User: The target is a YqcC family protein from Alteromonas, and the binder is a 90-residue minibinder.
Target sequence: MVNQVYQDMASAIETLVLLMDNEGLWPSTNSTDAEPSETALRSQVPFALDTMGFESWLAYVFIPKMKHILSAQMPIPSMSITPAAEQYFTQAPPAILDQLKTIDGLSSKANLNE
Starting binder sequence: SLSRRIIIIFLRYARSALRRLGVRVPDGEVPDSMSEEEIREFAEELLRAVEEYERENGLEEDEDEDDWTSDGIRYHIRRFLRLLLRQFNQ

Predicted structure:
Amino acid sequence: MVNQVYQDMASAIETLVLLMDNEGLWPSTNSTDAEPSETALRSQVPFALDTMGFESWLAYVFIPKMKHILSAQMPIPSMSITPAAEQYFTQAPPAILDQLKTIDGLSSKANLNE
Amino acid sequence: SLSRRIIIIFLRYARSALRRLGVRVPDGEVPDSMSEEEIREFAEELLRAVEEYERENGLEEDEDEDDWTSDGIRYHIRRFLRLLLRQFNQ
Repeated sequence: MVNQVYQDMASAIETLVLLMDNEGLWPSTNSTDAEPSETALRSQVPFALDTMGFESWLAYVFIPKMKHILSAQMPIPSMSITPAAEQYFTQAPPAILDQLKTIDGLSSKANLNE
Repeated sequence: SLSRRIIIIFLRYARSALRRLGVRVPDGEVPDSMSEEEIREFAEELLRAVEEYERENGLEEDEDEDDWTSDGIRYHIRRFLRLLLRQFNQ
């Protein structure tokens, strides 16, 4: 049985994927050049800012990690992705920025119990 | 070496993220271009701020945290500020 915060986060992650796909920002299975190399993934710059676009970081780093956390019922960490998106995500569609704010907020709600 | 544009974007992110975590960071605009000296001074101010915050709160290093979690953001910003400043001191 999955509690409400896991369901809300899972739905929010799926919505993010749909929004990215609708904007043409979700990687295509027909593009072999979309996937970051192992070297790009090991960048020393936060969010791999020097080696990939923010949409690639979302698709290949953040979203897979969140799907794993949710499927393994691991604790949802408190997170703050919006400041990076506001600075790094060139020409970010407003709906995607709003969805990232929603995801940050859900992570905070998941961590309010003391 | 990293481009100046990427460094300036990182510094804007770092100030915004640190402020959101409660770190007291310098106010004012971050211009779209900065000289190398301006970049170094800004990075030094941010590093001092995060290190003071860590001392005041008795915080330890948060190894193995992702750079987007609240615990990992501070660690990874501090780490990269140190790497950046090391380059300026060579």
The structures and the outcomes are all computed, not measured, so each binding effect is a prediction. Round one is p.Arg12Lys, in the binder's first helix. What does it do?

Reply: This replacement is predicted to leave the stability of the complex about unchanged, so the starting design remains the parent. Arg12 lies against target Gln87, and Lys12 does the same. Both side chains are long and flexible, which probably explains why the swap costs little.

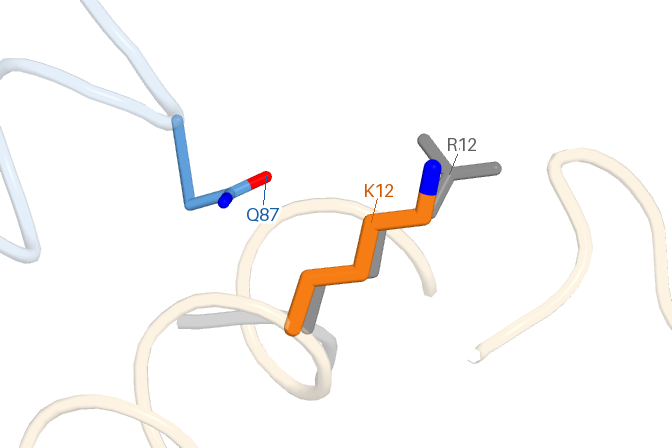
p.Arg12Lys beside target Gln87, with the old side chain in gray, the new one in orange and the target in blue. In every panel, a dashed line is a polar contact in that particular model; the discussion ignores those that don't recur across predictions.

User: Next is p.Thr69Met + p.Arg79Asn. Residue 69 is in the loop before the last helix, and residue 79 is within that helix.

Reply: Together they are predicted to destabilize the complex, and the parent stays. Met69 still rests on target Pro77, as Thr69 did, and binder Ser70 gains a side-chain hydrogen bond to the backbone of target Met79. Arg79 had only a light touch on target Gln44, which the shorter Asn79 loses. That loss may contribute, but the pair was not separated.

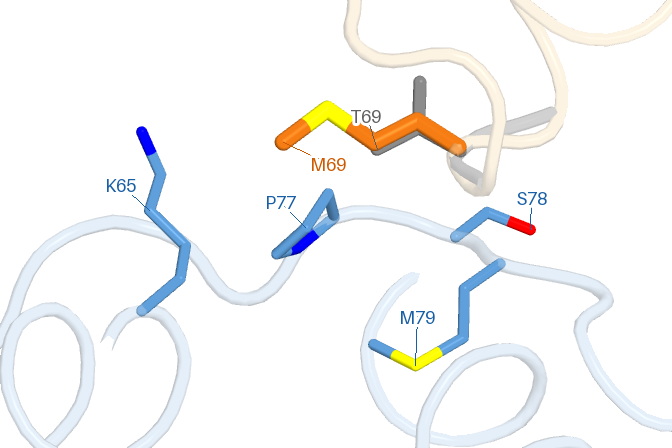
p.Thr69Met near target Lys65, Pro77, Ser78 and Met79.

User: What about p.Tyr13Arg + p.His76Tyr, one replacement in the first helix and one in the last?

Reply: The pair is predicted to destabilize the complex strongly, so neither is kept. In the parent, Tyr13 packs against target Phe47, Pro83, Ala84, Gln87 and Tyr88, while His76 only grazes target Pro46. The variant has no reliable predicted placement on the target, so its new contacts can't be read. A plausible reason is that a charged arginine replaces an aromatic ring in a largely nonpolar pocket, though His76 changed too.

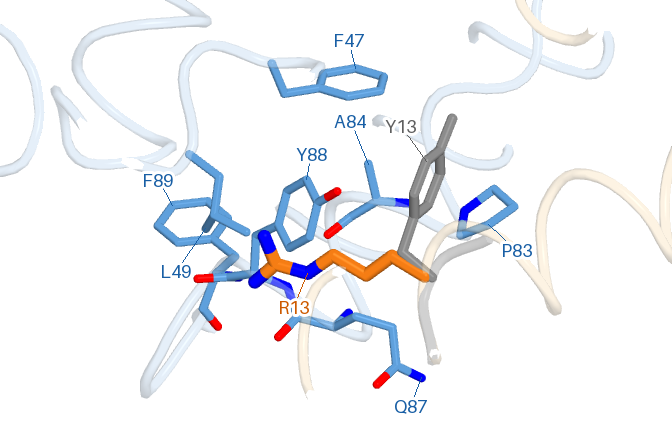
p.Tyr13Arg laid onto the parent's pose, near target Phe47, Pro83, Ala84, Gln87 and Tyr88.

User: Then p.Phe10Ser + p.Arg79Lys?

Reply: This round is also predicted to destabilize the complex, and the parent is unchanged. Phe10, in the first helix, covers target Pro46. Ser10 gives that up for faint contacts with target Val45, Leu49 and Tyr88. Lys79 now packs on target Gln44, and binder Tyr13 reaches Pro46, but binder Asp67 lets go of Pro46. Swapping a large aromatic for a small polar side chain probably hurts, although the two replacements were only tried together.

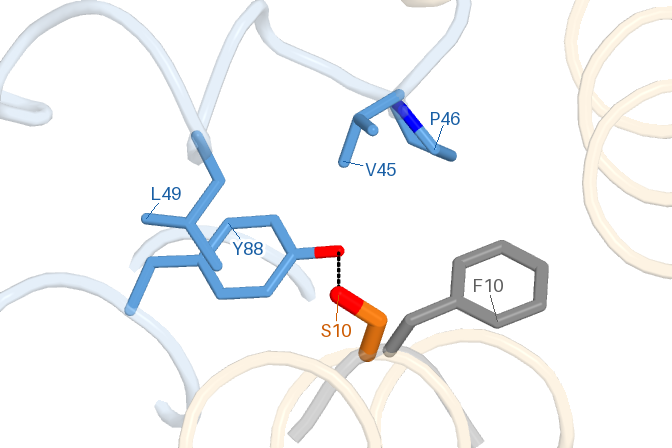
p.Phe10Ser near target Val45, Pro46, Leu49 and Tyr88.

User: How does p.Phe80Trp fare, in the last helix?

Reply: On its own, it is predicted to destabilize the complex, so Phe80 stays in the parent. Phe80 packs on target Gln44, Val45 and Pro46; Trp80 keeps Val45 and Pro46 but loses Gln44. Further away, binder Ile6 loses target Asp50 and binder Ile9 loses target Leu49. The bulkier ring system may not fit here without disturbing its surroundings.

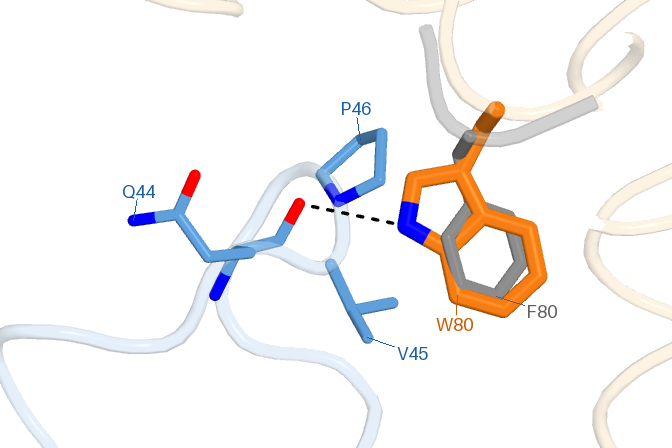
p.Phe80Trp near target Gln44, Val45 and Pro46.

User: And p.Leu83Thr, further along the same helix?

Reply: The predicted stability hardly moves, and the parent is kept. Leu83 has only a marginal contact with target Gln44, and Thr83 has no lasting one. With so little contact to lose, a smaller, more polar side chain is probably tolerated.

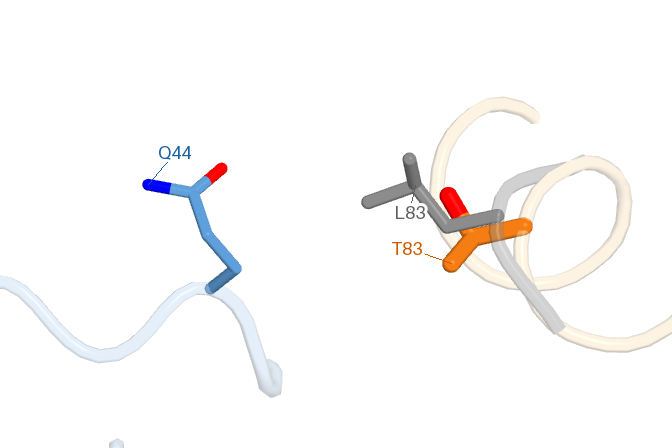
p.Leu83Thr near target Gln44.

User: Now p.Ser16Asn + p.Ala17Gly, neighbors in the first helix.

Reply: This pair is predicted to destabilize the complex strongly, and the parent stands. Ser16 and Ala17 each lightly touch target Pro83. Asn16 instead brushes target Gln87, Gly17 has no steady contact, and binder Ile6 loses target Asp50. These small shifts don't account for so large a drop, and the pair doesn't show which replacement matters more.

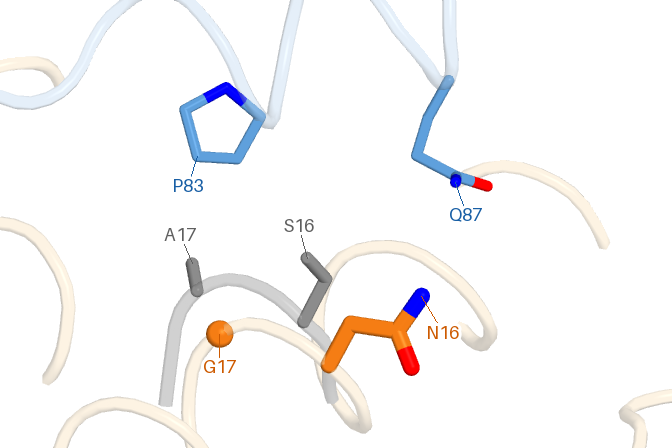
p.Ser16Asn + p.Ala17Gly near target Pro83 and Gln87.

User: Next, p.Ile9Leu + p.Trp68Phe, in the first helix and in the loop before the last one.

Reply: Together they are predicted to stabilize the complex, and both carry forward into a new parent. Trp68 sits among target Phe47, Trp57, Phe62, Lys65, Met66, Pro77, Met79 and Ile81. Phe68 holds on to Phe47, Trp57, Phe62, Lys65 and Met79, along with the backbone-to-backbone hydrogen bond to target Ser80. Leu9 keeps target Tyr88 but not Leu49 or Gln87. Fewer contacts come with a better prediction, perhaps because the smaller aromatic ring fits the pocket more easily. The credit can't be divided between the two.

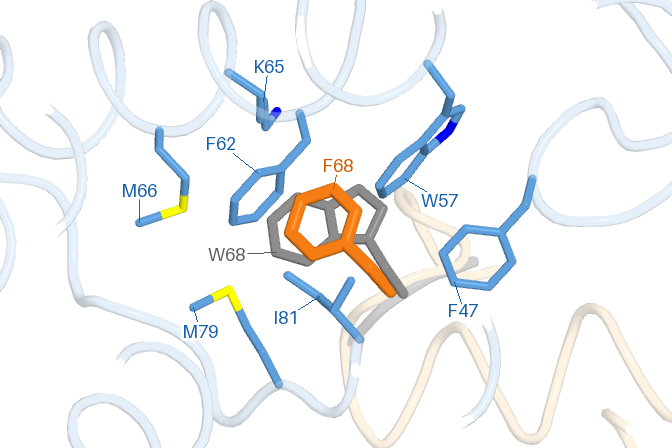
p.Trp68Phe among target Phe47, Trp57, Phe62, Lys65, Met66, Met79 and Ile81.

User: On that parent, what does p.Asp66Asn + p.Phe80Asn do?

Reply: It is predicted to be roughly neutral for the complex, so neither replacement is adopted. Asp66, in the loop, forms a salt bridge with target Lys65; Asn66 has a hydrogen bond to it instead. Phe80's packing on target Gln44, Val45 and Pro46 gives way to a hydrogen bond from the Asn80 side chain to the backbone of Gln44. Nearby, binder Leu9 gains Leu49 and Tyr13 gains Pro46, while Asp67 loses its packing on Phe47. New polar contacts may offset the lost charge pairing and packing.

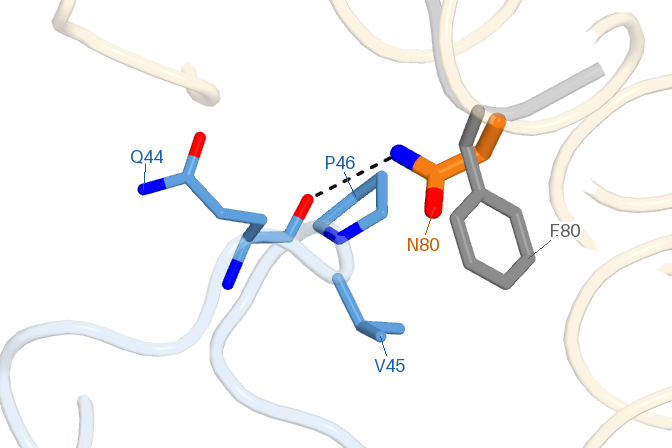
p.Phe80Asn near target Gln44, Val45 and Pro46.

User: Then p.Ala17Gln + p.Asp67Arg?

Reply: A strong destabilization is predicted, and the parent remains. In it, Asp67 packs on target Pro46 and Phe47, and its side chain hydrogen-bonds to the backbone of Phe47; Ala17 lightly touches target Pro83. The variant can't be placed on the target with any confidence. Reversing the charge at 67 and enlarging residue 17 could each be harmful, and the round doesn't tell them apart.

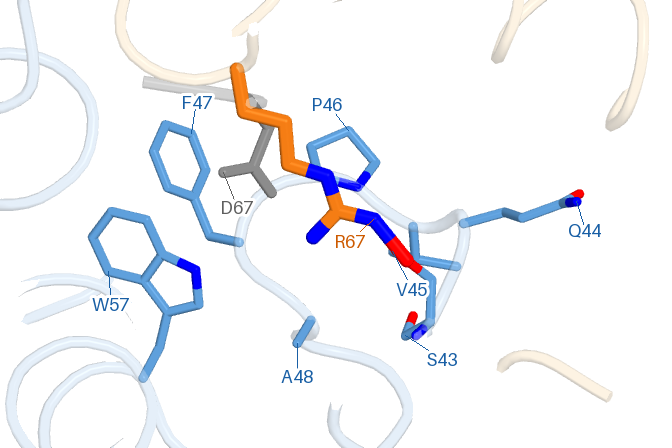
p.Asp67Arg near target Gln44, Val45, Pro46, Phe47 and Trp57.

User: Back to position 12, with p.Arg12Gln.

Reply: Once more the predicted stability is about the same, and Arg12 stays. Gln12 still packs on target Gln87, although it has no charge. As lysine was tolerated as well, a positive charge doesn't seem essential here.

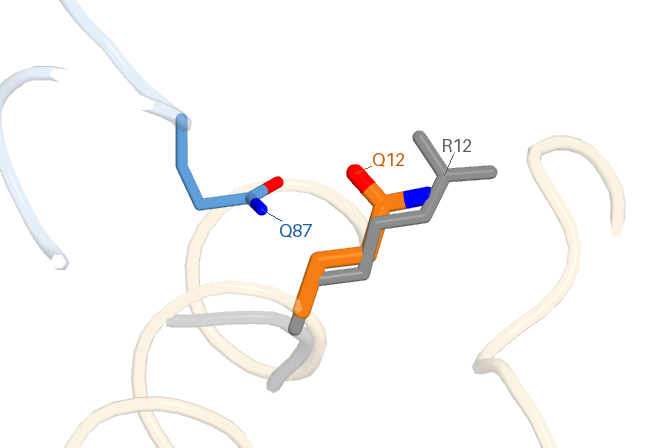
p.Arg12Gln beside target Gln87.

User: What does p.Ile6Thr + p.Glu63Pro do, with one residue in the first helix and one in a loop?

Reply: The pair is predicted to stabilize the complex, so both join the parent. Ile6 packs on target Leu49 and Asp50, whereas Thr6 keeps only Leu49. Neither Glu63 nor Pro63 has a steady contact with the target. The contacts therefore don't explain the gain, and it can't be assigned to either replacement.

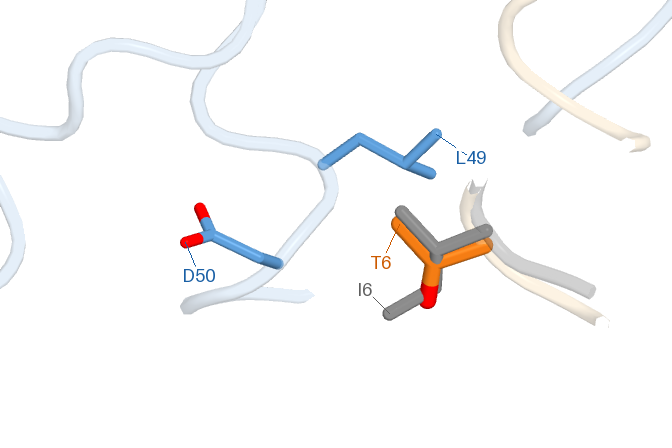
p.Ile6Thr near target Leu49 and Asp50.

User: And p.Ser16Tyr?

Reply: By itself, this replacement is predicted to destabilize the complex, and Ser16 is retained. Ser16 only skims target Pro83. Tyr16 packs on Pro83, Glu86 and Gln87 and adds a hydrogen bond to Glu86, yet the neighboring binder Ala17 loses Pro83. The large ring may be crowding a tight spot, so extra contacts alone don't guarantee a better prediction.

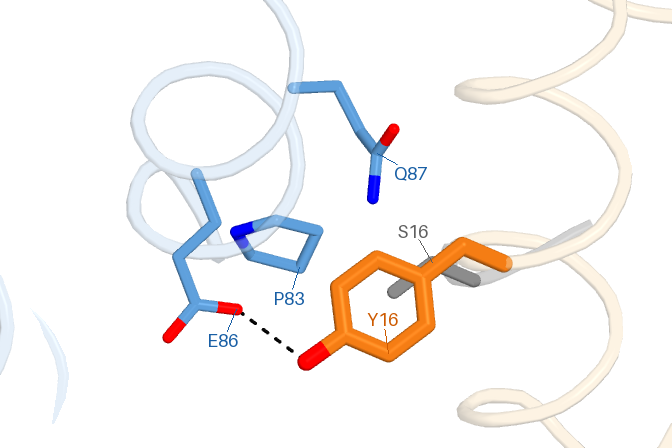
p.Ser16Tyr near target Pro83, Glu86 and Gln87.

User: Next, p.Leu2Tyr, near the start of the chain.

Reply: It is predicted to stabilize the complex, and Tyr2 enters the parent. Leu2 and Tyr2 pack on the same two target residues, Val45 and Asp50. Tyrosine offers both an aromatic ring and a polar hydroxyl, which may suit a nonpolar residue beside an acidic one. As the only replacement in the round, it accounts for the predicted gain.

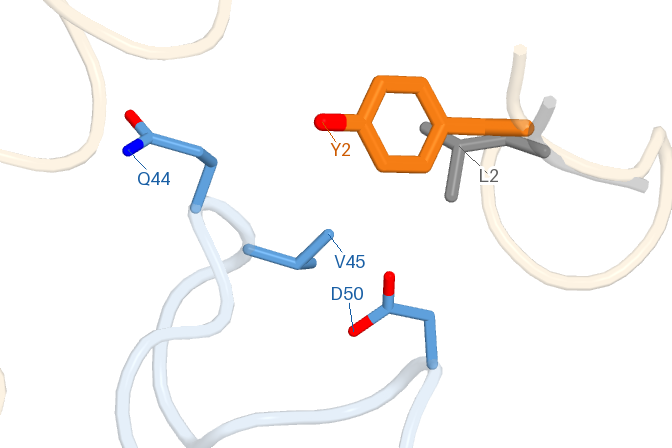
p.Leu2Tyr near target Gln44, Val45 and Asp50.

User: Position 80 again, this time p.Phe80Leu.

Reply: This one is predicted to destabilize the complex, so Phe80 is kept. Leu80 packs only on target Val45, losing Gln44 and Pro46, and binder Leu83 loses Gln44 too. A smaller side chain without a ring probably covers this patch less well.

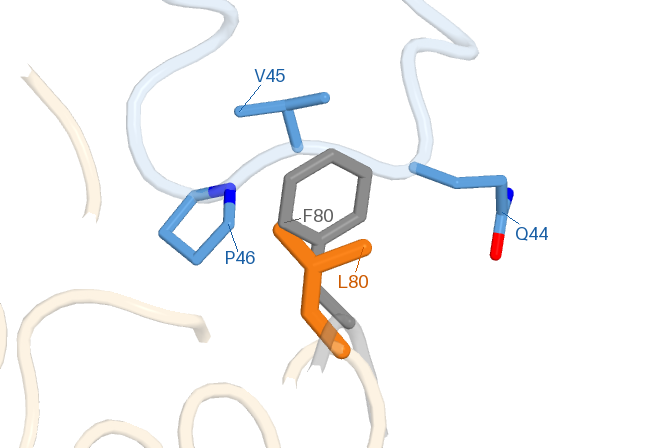
p.Phe80Leu near target Gln44, Val45 and Pro46.

User: How about p.Tyr13Trp + p.Val23Ala?

Reply: Little change in stability is predicted, and the parent stays as it is. Trp13 keeps target Phe47, Pro83, Ala84 and Tyr88 and adds Pro46, but loses Gln87. Residue 23, in a loop, has no steady target contact either way. Elsewhere, binder Thr6 gains Asp50, while Arg12 loses Gln87, Ile73 loses Ser80 and Phe80 loses Gln44. A second large aromatic seems acceptable at 13, with gains and losses that may roughly cancel.

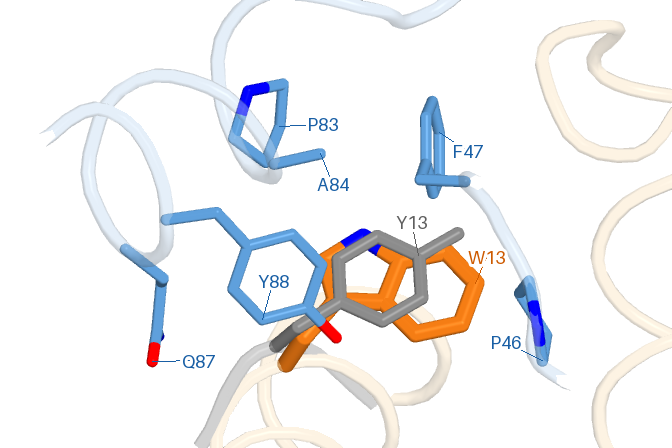
p.Tyr13Trp near target Pro46, Phe47, Pro83, Ala84, Gln87 and Tyr88.

User: And p.Leu9Val + p.Phe80Tyr?

Reply: Together they are predicted to destabilize the complex, and neither is taken up. Val9 keeps target Leu49 and Tyr88 and adds Gln87, while Tyr80 packs on the same Gln44, Val45 and Pro46 as Phe80. The contacts give no explanation, and the two effects can't be separated.

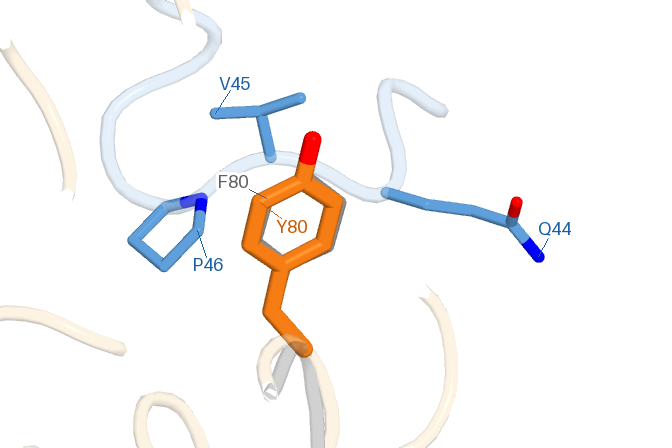
p.Phe80Tyr near target Gln44, Val45 and Pro46.

User: Which design is best overall, and what does this target want from a binder?

Reply: The best is the parent that gained Tyr2. It differs from the start by p.Leu2Tyr + p.Ile6Thr + p.Ile9Leu + p.Glu63Pro + p.Trp68Phe, and is predicted to form a much more stable complex than the starting design.
Final binder sequence: SYSRRTIILFLRYARSALRRLGVRVPDGEVPDSMSEEEIREFAEELLRAVEEYERENGLEEDPDEDDFTSDGIRYHIRRFLRLLLRQFNQ

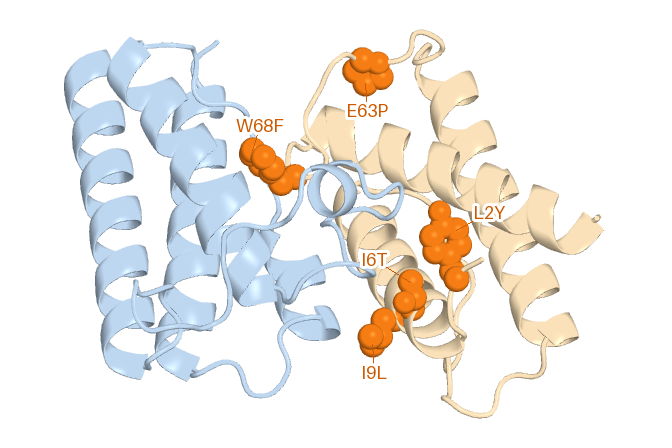
The whole final complex, with the target in pale blue, the binder in pale orange and the replaced side chains as orange spheres.

The predictions favor an aromatic anchor at 68, among target Phe47, Trp57 and Phe62. Phenylalanine is in the best design, though it arrived together with Leu9. Position 13 favors a large aromatic against Pro83, Ala84 and Tyr88: tryptophan is tolerated, while arginine appears only in a failing pair. Phe10 on Pro46 looks worth keeping, with the same caution about a paired test.

At 80, phenylalanine is the safest choice over Gln44, Val45 and Pro46. Tryptophan and leucine each do worse alone, although asparagine is neutral alongside Asn66. Tyr2 beside Val45 and Asp50 has the clearest support, since it was tested singly.

Around the anchors, polar contacts matter. Asp67 bonds to the backbone of Phe47, and a switch to arginine there is best avoided, though it was tested only with Gln17. Asp66 pairs with Lys65, but asparagine may serve. Ser70 hydrogen-bonds with Ser78 and was never varied.

Positions 16 and 17, near Pro83, favor the original small serine and alanine; every change tried there did worse, some of them in pairs. Positions 12 and 83 are more forgiving. Above all, the predictions favor side chains that fit their pocket over those that simply touch more of the target.